# Design review of a minibinder against a DUF6036 domain-containing protein

The target is a DUF6036 domain-containing protein from Lentisphaerota.

Target sequence: MKRQQFDDILLKAVKESKSKLIIIGSQAFFAATQSDNIPGIVEMSDEVDIFPENISDIESIECSIGEKSEYFDRYGIYAHALEDIERHMLTEEWRDRLVTYKVKDGSHGSEYEVLCLSLRDVCINKLCFGRPKDYDFVSNVVSNGHISMEEIESLAGSVQSKYRNILRQNIEKAKEFILHHRAFGKAL

Starting binder sequence: MTPREFAELEKALEEAAQAIYDAASRRKSSSGGSSSSGIIAFLWFLVFALLELRYALKRYRRRRAQ

Backbone model:
Amino acid sequence: MKRQQFDDILLKAVKESKSKLIIIGSQAFFAATQSDNIPGIVEMSDEVDIFPENISDIESIECSIGEKSEYFDRYGIYAHALEDIERHMLTEEWRDRLVTYKVKDGSHGSEYEVLCLSLRDVCINKLCFGRPKDYDFVSNVVSNGHISMEEIESLAGSVQSKYRNILRQNIEKAKEFILHHRAFGKAL
Amino acid sequence: MTPREFAELEKALEEAAQAIYDAASRRKSSSGGSSSSGIIAFLWFLVFALLELRYALKRYRRRRAQ
């Protein structure tokens, strides 16, 4: 999605919620830079992953702007509201790395704040899930110079102990994915 | 196509890529022989082709939405 689409959907999410929102996943990238020069891989994503601190806000967000909403049918982007951040947040001290992102309500002159996951934490969580689309995301942000594998690996020791072995394996899979992706690009 | 129909097709491509990736992982863990490396490389090529098709579909949808 474009930055304006991200701002518009977040404003609607904030108005549907009574609690702080934490943005995770690929769209948290918008808080890493104030530039309009957003990577194509981030711009092409249609989903914003939102954790409301009050679980009662999940249904309101999903009904208003979720995957099955009229909002998605009209605007081609949607929110996915998450009920269990512990399932998705596998790094320790990730709260200390949260980035504040400001969303303006132009009609009232109001300003709202959401929290976004750091890019290092986004990459670590994606590598812990280890799906082809997760490796594709990590490959793109690394290959385009937004983050290095060394920076991602710097947080590997900060994951919960039960995920350290799978993360270590998936870091090696991500390096393999990057190499095969470069070979695929050359074969074209 | 509606945005929902595009999302359903994109999700199907993602699921196909997942299935092929899982097949490549199973072959790698059950076989270490040089003959299986060619099949693994082909499965990786299919994963990338499906992911590239997913992005081509997203670009097409965005052009039509303008």

All structures and effects on binding described here are computed predictions, not measurements.

1. The replacement p.Gln66Glu changes the binder's last residue, which lies in a loop and has no lasting contact with the target. Predicted binding holds about level, and the starting design remains the parent. Glu66 finds no steady partner either, which probably explains why the added charge matters so little.

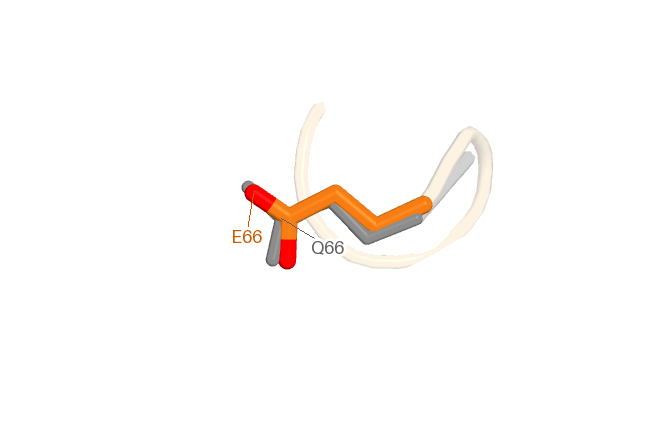
Close-up of p.Gln66Glu with the old binder laid onto the new pose, old side chain gray and new orange; target residues, blue in close-ups, are too distant to appear. The close-ups each come from a single predicted structure, whose polar contacts are dashed; the text counts only contacts that most of the models share.

2. In helix 2, p.Tyr55Asp replaces a ring that rests against target Ile41 and hydrogen-bonds to target Asp136. Were the binder to take it on, the expected result would be better binding, so this candidate becomes the parent. Asp55 loses both contacts and sits near the like-charged Asp136, which does not explain the gain. A shift in pose may contribute, as binder Arg4 and Arg62 gain hydrogen bonds to the target backbone at Lys68 and Met44, respectively.

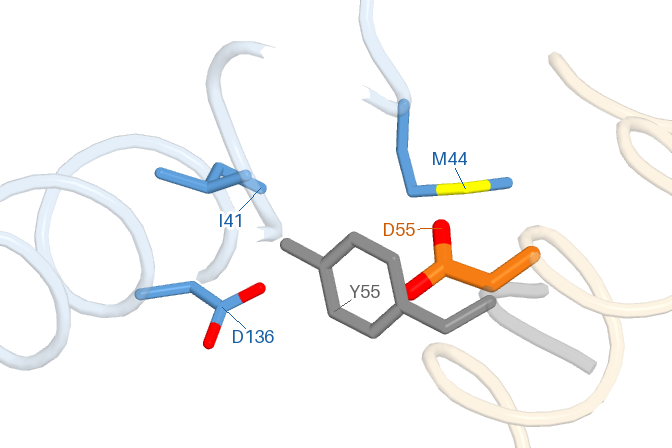
The p.Tyr55Asp site with target Ile41, Met44 and Asp136.

3. The pair p.Arg54Asp/p.Arg62Asn alters helix 2. Binder Arg54 forms a salt bridge with target Asp136, while Arg62 pairs with target Asp46, touches Met44 and hydrogen-bonds to the backbone from Glu43 to Ser45. The computed effect is unfavorable for binding, and the parent stays. No reliable bound arrangement emerges. Losing positive charge beside acidic target residues is a plausible cause, though neither replacement can be blamed alone.

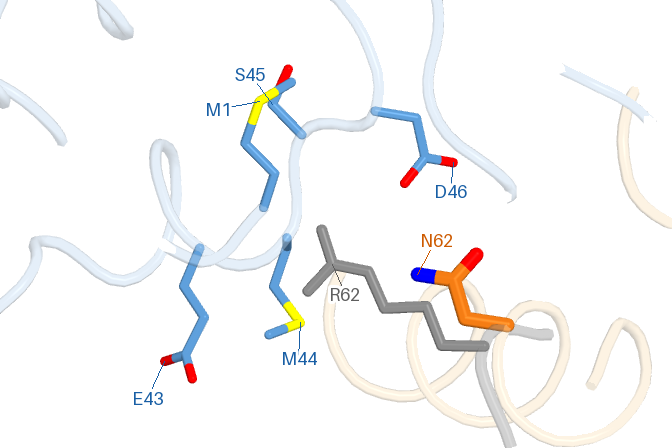
The p.Arg62Asn site with target Glu43, Met44, Ser45 and Asp46.

4. On its own, p.Arg62His replaces the arginine that engages the target from Glu43 to Asp46. Where it is made, predicted affinity is roughly preserved, and the parent is unchanged. His62 still lies against target Met44 and hydrogen-bonds to Asp46, suggesting that a suitable polar ring can stand in for the salt bridge.

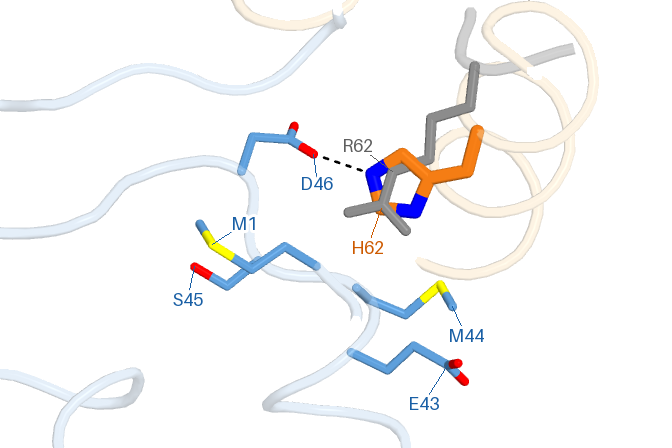
View of p.Arg62His beside target residues Glu43 through Asp46.

5. Candidate p.Trp44His/p.Arg62Tyr changes that same arginine along with a helix 2 tryptophan that lies against target Glu176, Phe177 and His180. The modelled interaction suffers, and the candidate is set aside. Its position on the target is uncertain. Histidine may cover too little of the target helix, or tyrosine may fit poorly near target Asp46; the two effects cannot be separated.

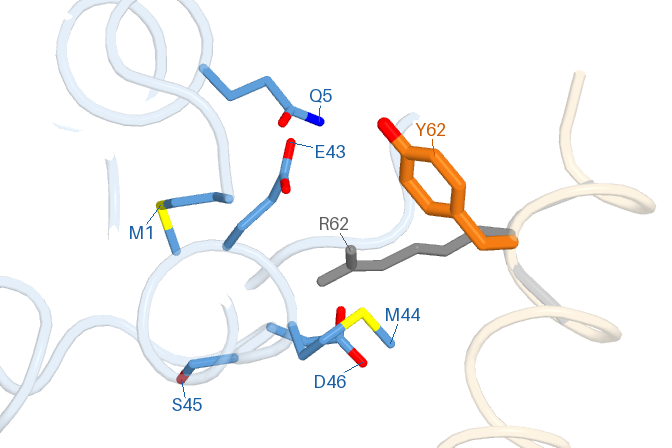
The p.Arg62Tyr site, with the variant laid onto the parent's pose, near target Glu43 through Asp46.

6. With p.Trp44Tyr, a phenol replaces the indole facing target Glu176, Phe177 and His180. This is predicted to favor complex formation, and it is carried forward. Tyr44 keeps those contacts and adds a hydrogen bond to Glu176. A ring bearing a hydroxyl seems well suited to a patch that is partly aromatic and partly acidic.

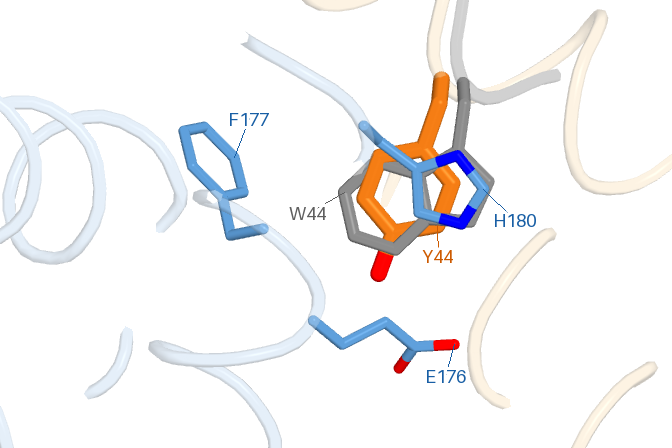
View of p.Trp44Tyr with target Glu176, Phe177 and His180.

7. One turn along helix 2, p.Phe48Thr replaces a ring nestled among target Phe177, His180, His181 and Phe184. Predicted binding worsens sharply, so the parent keeps Phe48. The candidate cannot be placed with confidence. Threonine is probably too small and polar to fill this aromatic surface.

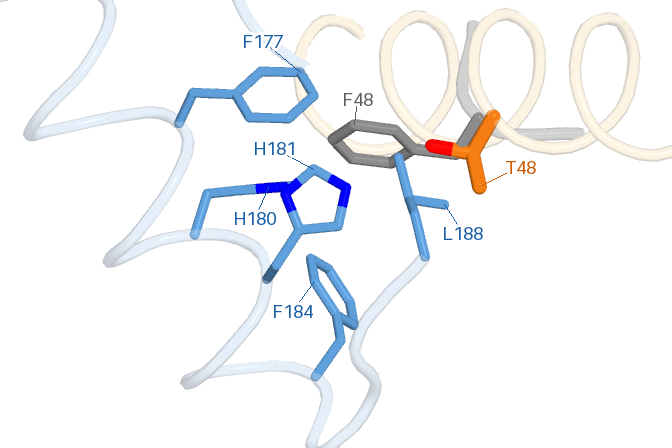
The p.Phe48Thr site among target Phe177, His180, His181 and Phe184.

8. Nearby, p.Phe45Asp changes a helix 2 residue in contact with target Phe184. Adopting it would bring a large predicted loss of binding, and it is not kept. There is no dependable pose to inspect, but trading ring-to-ring contact for a carboxylate beside a hydrophobic side chain is likely to be costly.

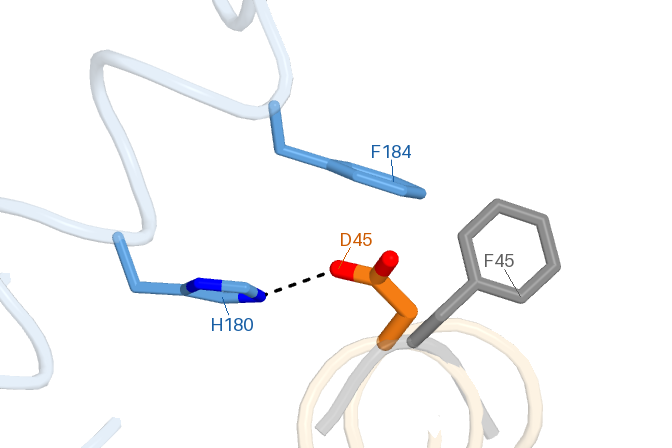
View of p.Phe45Asp with target His180 and Phe184.

9. The replacement p.Arg62Glu reverses the charge of a residue that now pairs with target Asp46, touches Met44 and bonds to the Glu43 and Met44 backbone. The computed effect is strongly unfavorable, and the parent stands. Glu62 loses these contacts and lies close to Asp46, while binder Asp55 approaches target Asp136. Since histidine is tolerated at position 62, repulsion and lost hydrogen bonding are likelier causes than the missing positive charge alone.

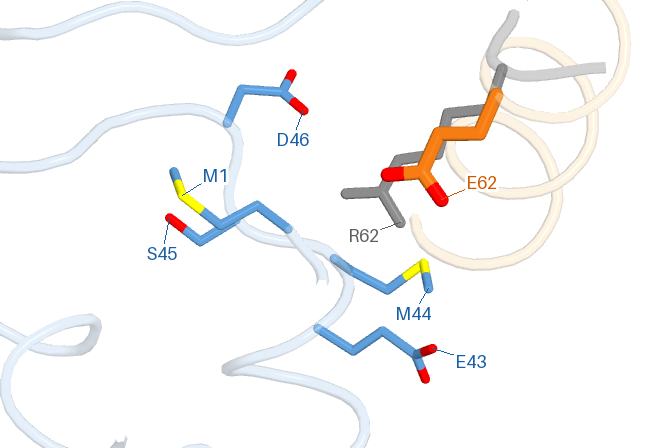
The p.Arg62Glu site beside target Glu43, Met44, Ser45 and Asp46.

10. The pair p.Pro3His/p.Lys28Leu changes both ends of helix 1. Binder Pro3 touches target Phe72 and Asp73, and binder Lys28 lies along target Glu176 in a salt bridge. Where both are made, predicted affinity slips, and neither is retained. His3 keeps the proline's contacts and adds target Gly76, but Leu28 has no stable partner, and binder Tyr44 lets go of target Glu176 and Phe177. This points toward position 28 without isolating it.

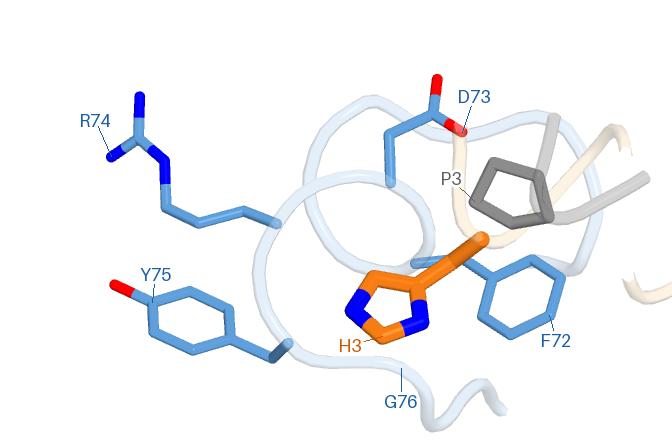
View of p.Pro3His with target residues Phe72 through Gly76.

11. Candidate p.Tyr44Ser exchanges the tyrosine that hydrogen-bonds to target Glu176 and covers Phe177 and His180. The modelled interaction suffers badly, and Tyr44 stays. No trustworthy pose results. Serine offers a hydroxyl too, so the ring's bulk and reach appear to be what this position needs.

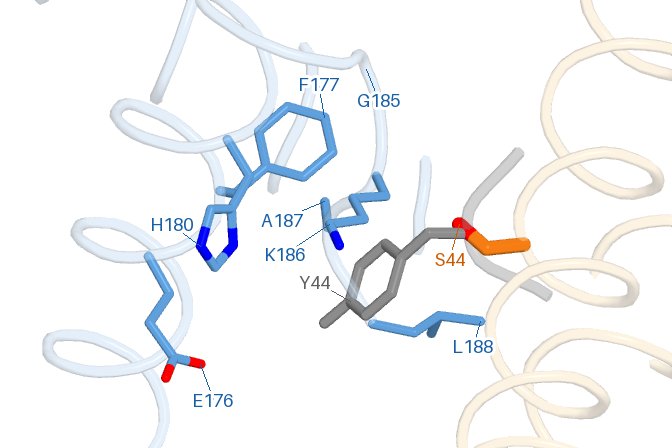
The p.Tyr44Ser site with target Glu176, Phe177, His180 and Gly185 through Leu188.

12. The pair p.Arg4Gln/p.Arg59Asp affects both helices. Binder Arg4 forms a salt bridge with target Asp73, touches Lys68 and bonds to its backbone; binder Arg59 leans on target Met44. The pair is predicted to disfavor complex formation strongly and is dropped. The new contacts are unresolved. A more negative binder may suit these acidic surroundings poorly, but each replacement's share is unknown.

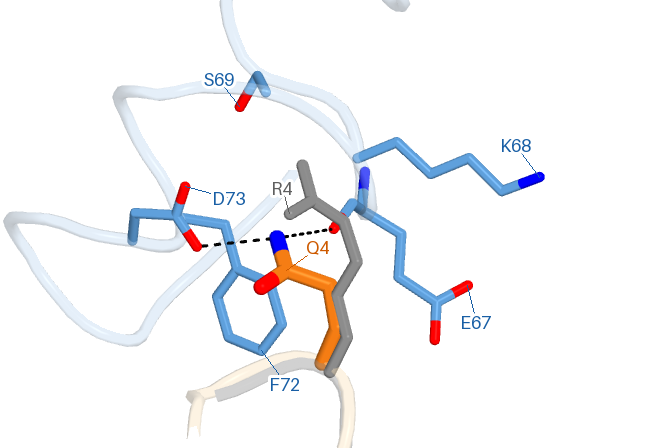
View of p.Arg4Gln with target Glu67, Lys68, Phe72 and Asp73.

13. In helix 1, p.Tyr21Phe removes the hydroxyl from a ring set against target Pro132 and Tyr135. Computed binding worsens, leaving the parent in place. Phe21 keeps both contacts and reaches target Phe177, while binder Tyr44 loses its packing and hydrogen bond with target Glu176. That neighboring loss may outweigh the added contact.

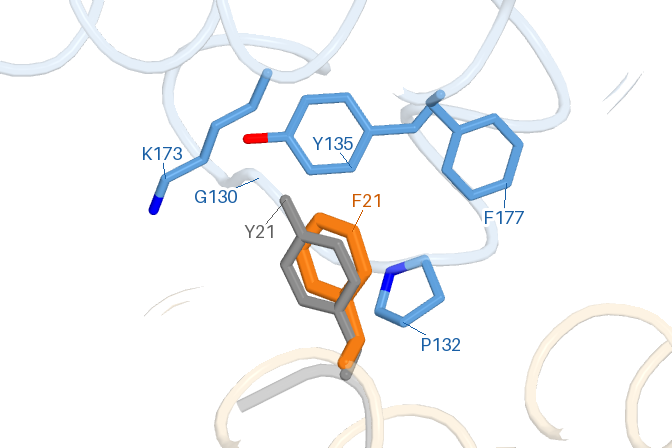
The p.Tyr21Phe site with target Pro132, Tyr135, Lys173 and Phe177.

14. Also in helix 1, p.Glu14Trp replaces the salt-bridge partner of target Lys133. Were the binder to take it on, a large loss of binding would be expected, so Glu14 is kept. The complex has no well-defined arrangement. Tryptophan cannot supply the complementary charge, and its bulk may also crowd the site.

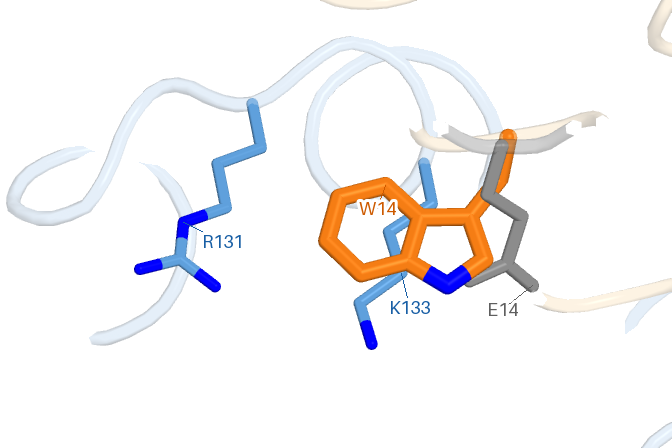
View of p.Glu14Trp with target Arg131 and Lys133.

15. The replacement p.Lys58Gln changes a helix 2 lysine that pairs with target Asp46, rests on Met44 and hydrogen-bonds to the Met44 backbone. The predicted effect is highly unfavorable, and the parent is retained. With no reliable pose, the reason is tentative: shorter, neutral glutamine may fail to hold this stretch of carbonyls and acidic side chains.

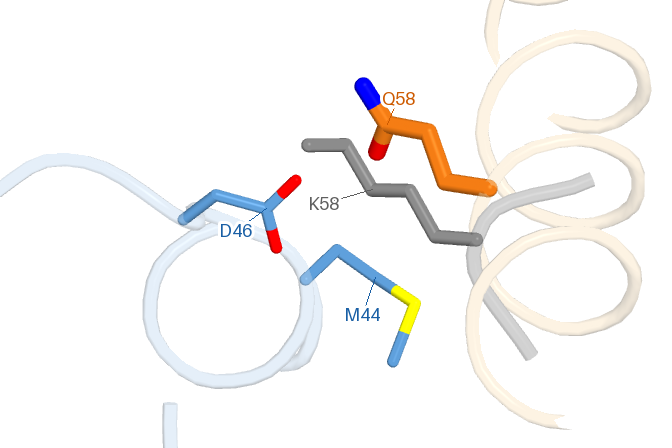
The p.Lys58Gln site with target Met44 and Asp46.

16. Early in helix 1, p.Ala7Leu replaces an alanine that only grazes target Phe72. Where it is made, predicted affinity climbs, and the candidate becomes the parent. Leu7 settles against target Glu67, Phe72 and Tyr78. The longer nonpolar side chain apparently fills space beside the aromatic rings that a methyl group leaves open.

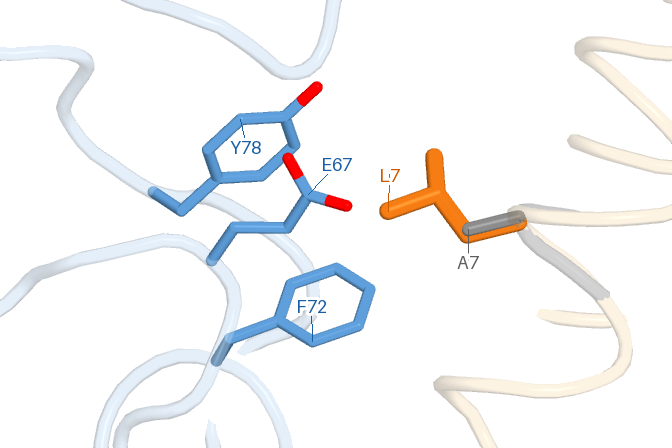
View of p.Ala7Leu with target Glu67, Phe72 and Tyr78.

17. Candidate p.Lys11Arg/p.Arg61Lys swaps basic residues. Lys11 in helix 1 pairs with target Glu67; Arg61 in helix 2 pairs with target Asp46 and bonds to the Gly76 backbone. The modelled interaction benefits, and both replacements enter the parent. Both salt bridges persist, and Arg11 adds a hydrogen bond to target Tyr78 while Lys61 gives up the backbone bond. Elsewhere, binder Arg54 gains a salt bridge to target Asp136, and binder Lys58 loses its own to Asp46. Arginine's ability to engage two partners may help at position 11, but the credit belongs to the pair.

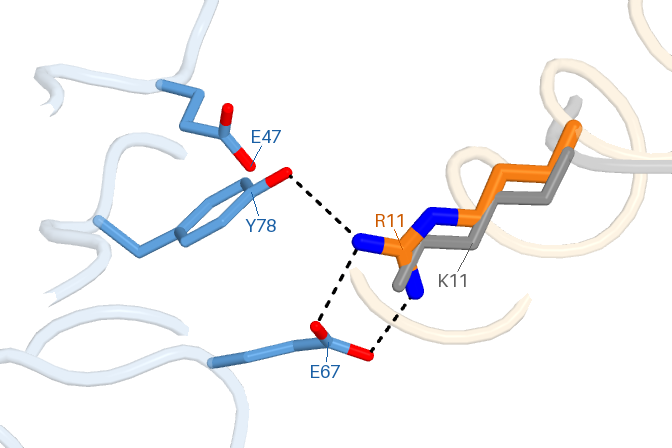
The p.Lys11Arg site with target Glu47, Glu67 and Tyr78.

18. At the start of helix 1, p.Pro3Ala replaces a proline now touching target Phe72, Asp73 and Gly76. It is predicted to leave complex formation essentially unaffected, and the parent stays. Ala3 contacts only Phe72, and binder Lys58 regains its salt bridge to target Asp46. The proline's extra contacts seem to be minor or readily offset.

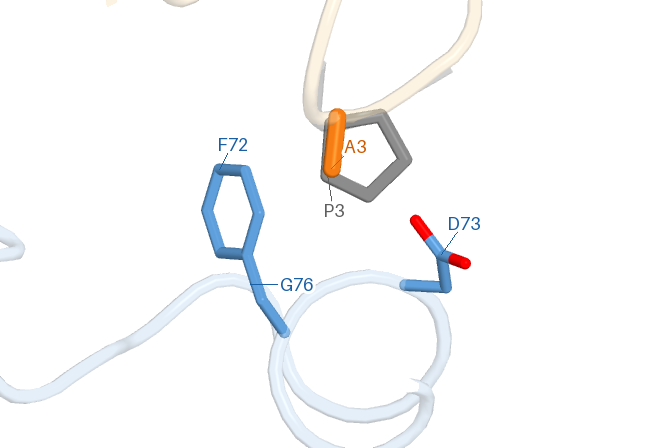
View of p.Pro3Ala with target Phe72, Asp73 and Gly76.

The best design overall is candidate 17, carrying p.Ala7Leu/p.Lys11Arg/p.Trp44Tyr/p.Tyr55Asp/p.Arg61Lys. Its predicted binding is far better than that of the starting design, and its interface is modelled with confidence.

Final binder sequence: MTPREFLELERALEEAAQAIYDAASRRKSSSGGSSSSGIIAFLYFLVFALLELRDALKRYKRRRAQ

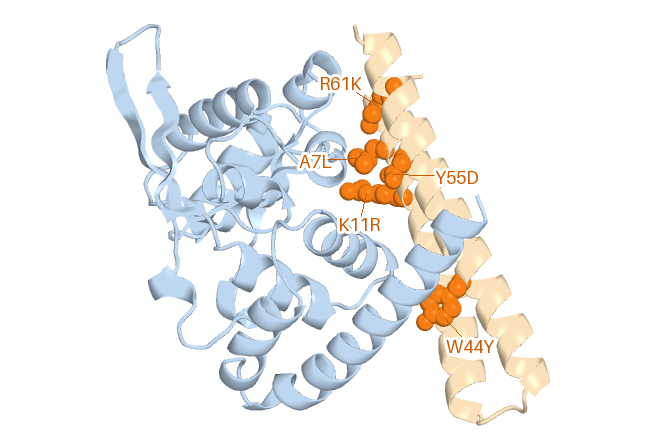
The whole final complex, with the target pale blue, the binder pale orange and side chains that differ from the start as orange spheres.

The predictions favor aromatic side chains at binder positions 44, 45 and 48, facing the target helix from Glu176 to Phe184. Tyrosine does best among the residues tried at 44, and it is preferred to phenylalanine at nearby position 21. Against target Glu67, Phe72 and Tyr78, they favor leucine over alanine at position 7, along with Arg11, which is assessed only together with Lys61.

They also favor matched charges: binder Glu14 opposite target Lys133, probably binder Lys28 opposite target Glu176, and lysine at 58 with arginine or histidine at 62 along the target's Glu43 to Asp46 stretch. Binder Asp55 is an unexplained exception, preferred to tyrosine despite an acidic neighbor. Positions 3 and 66 tolerate alanine and glutamate, respectively. The changes to avoid, on these predictions, are small polar residues at 44, 45 or 48, an acid at 62, glutamine at 58 and a bulky neutral ring at 14.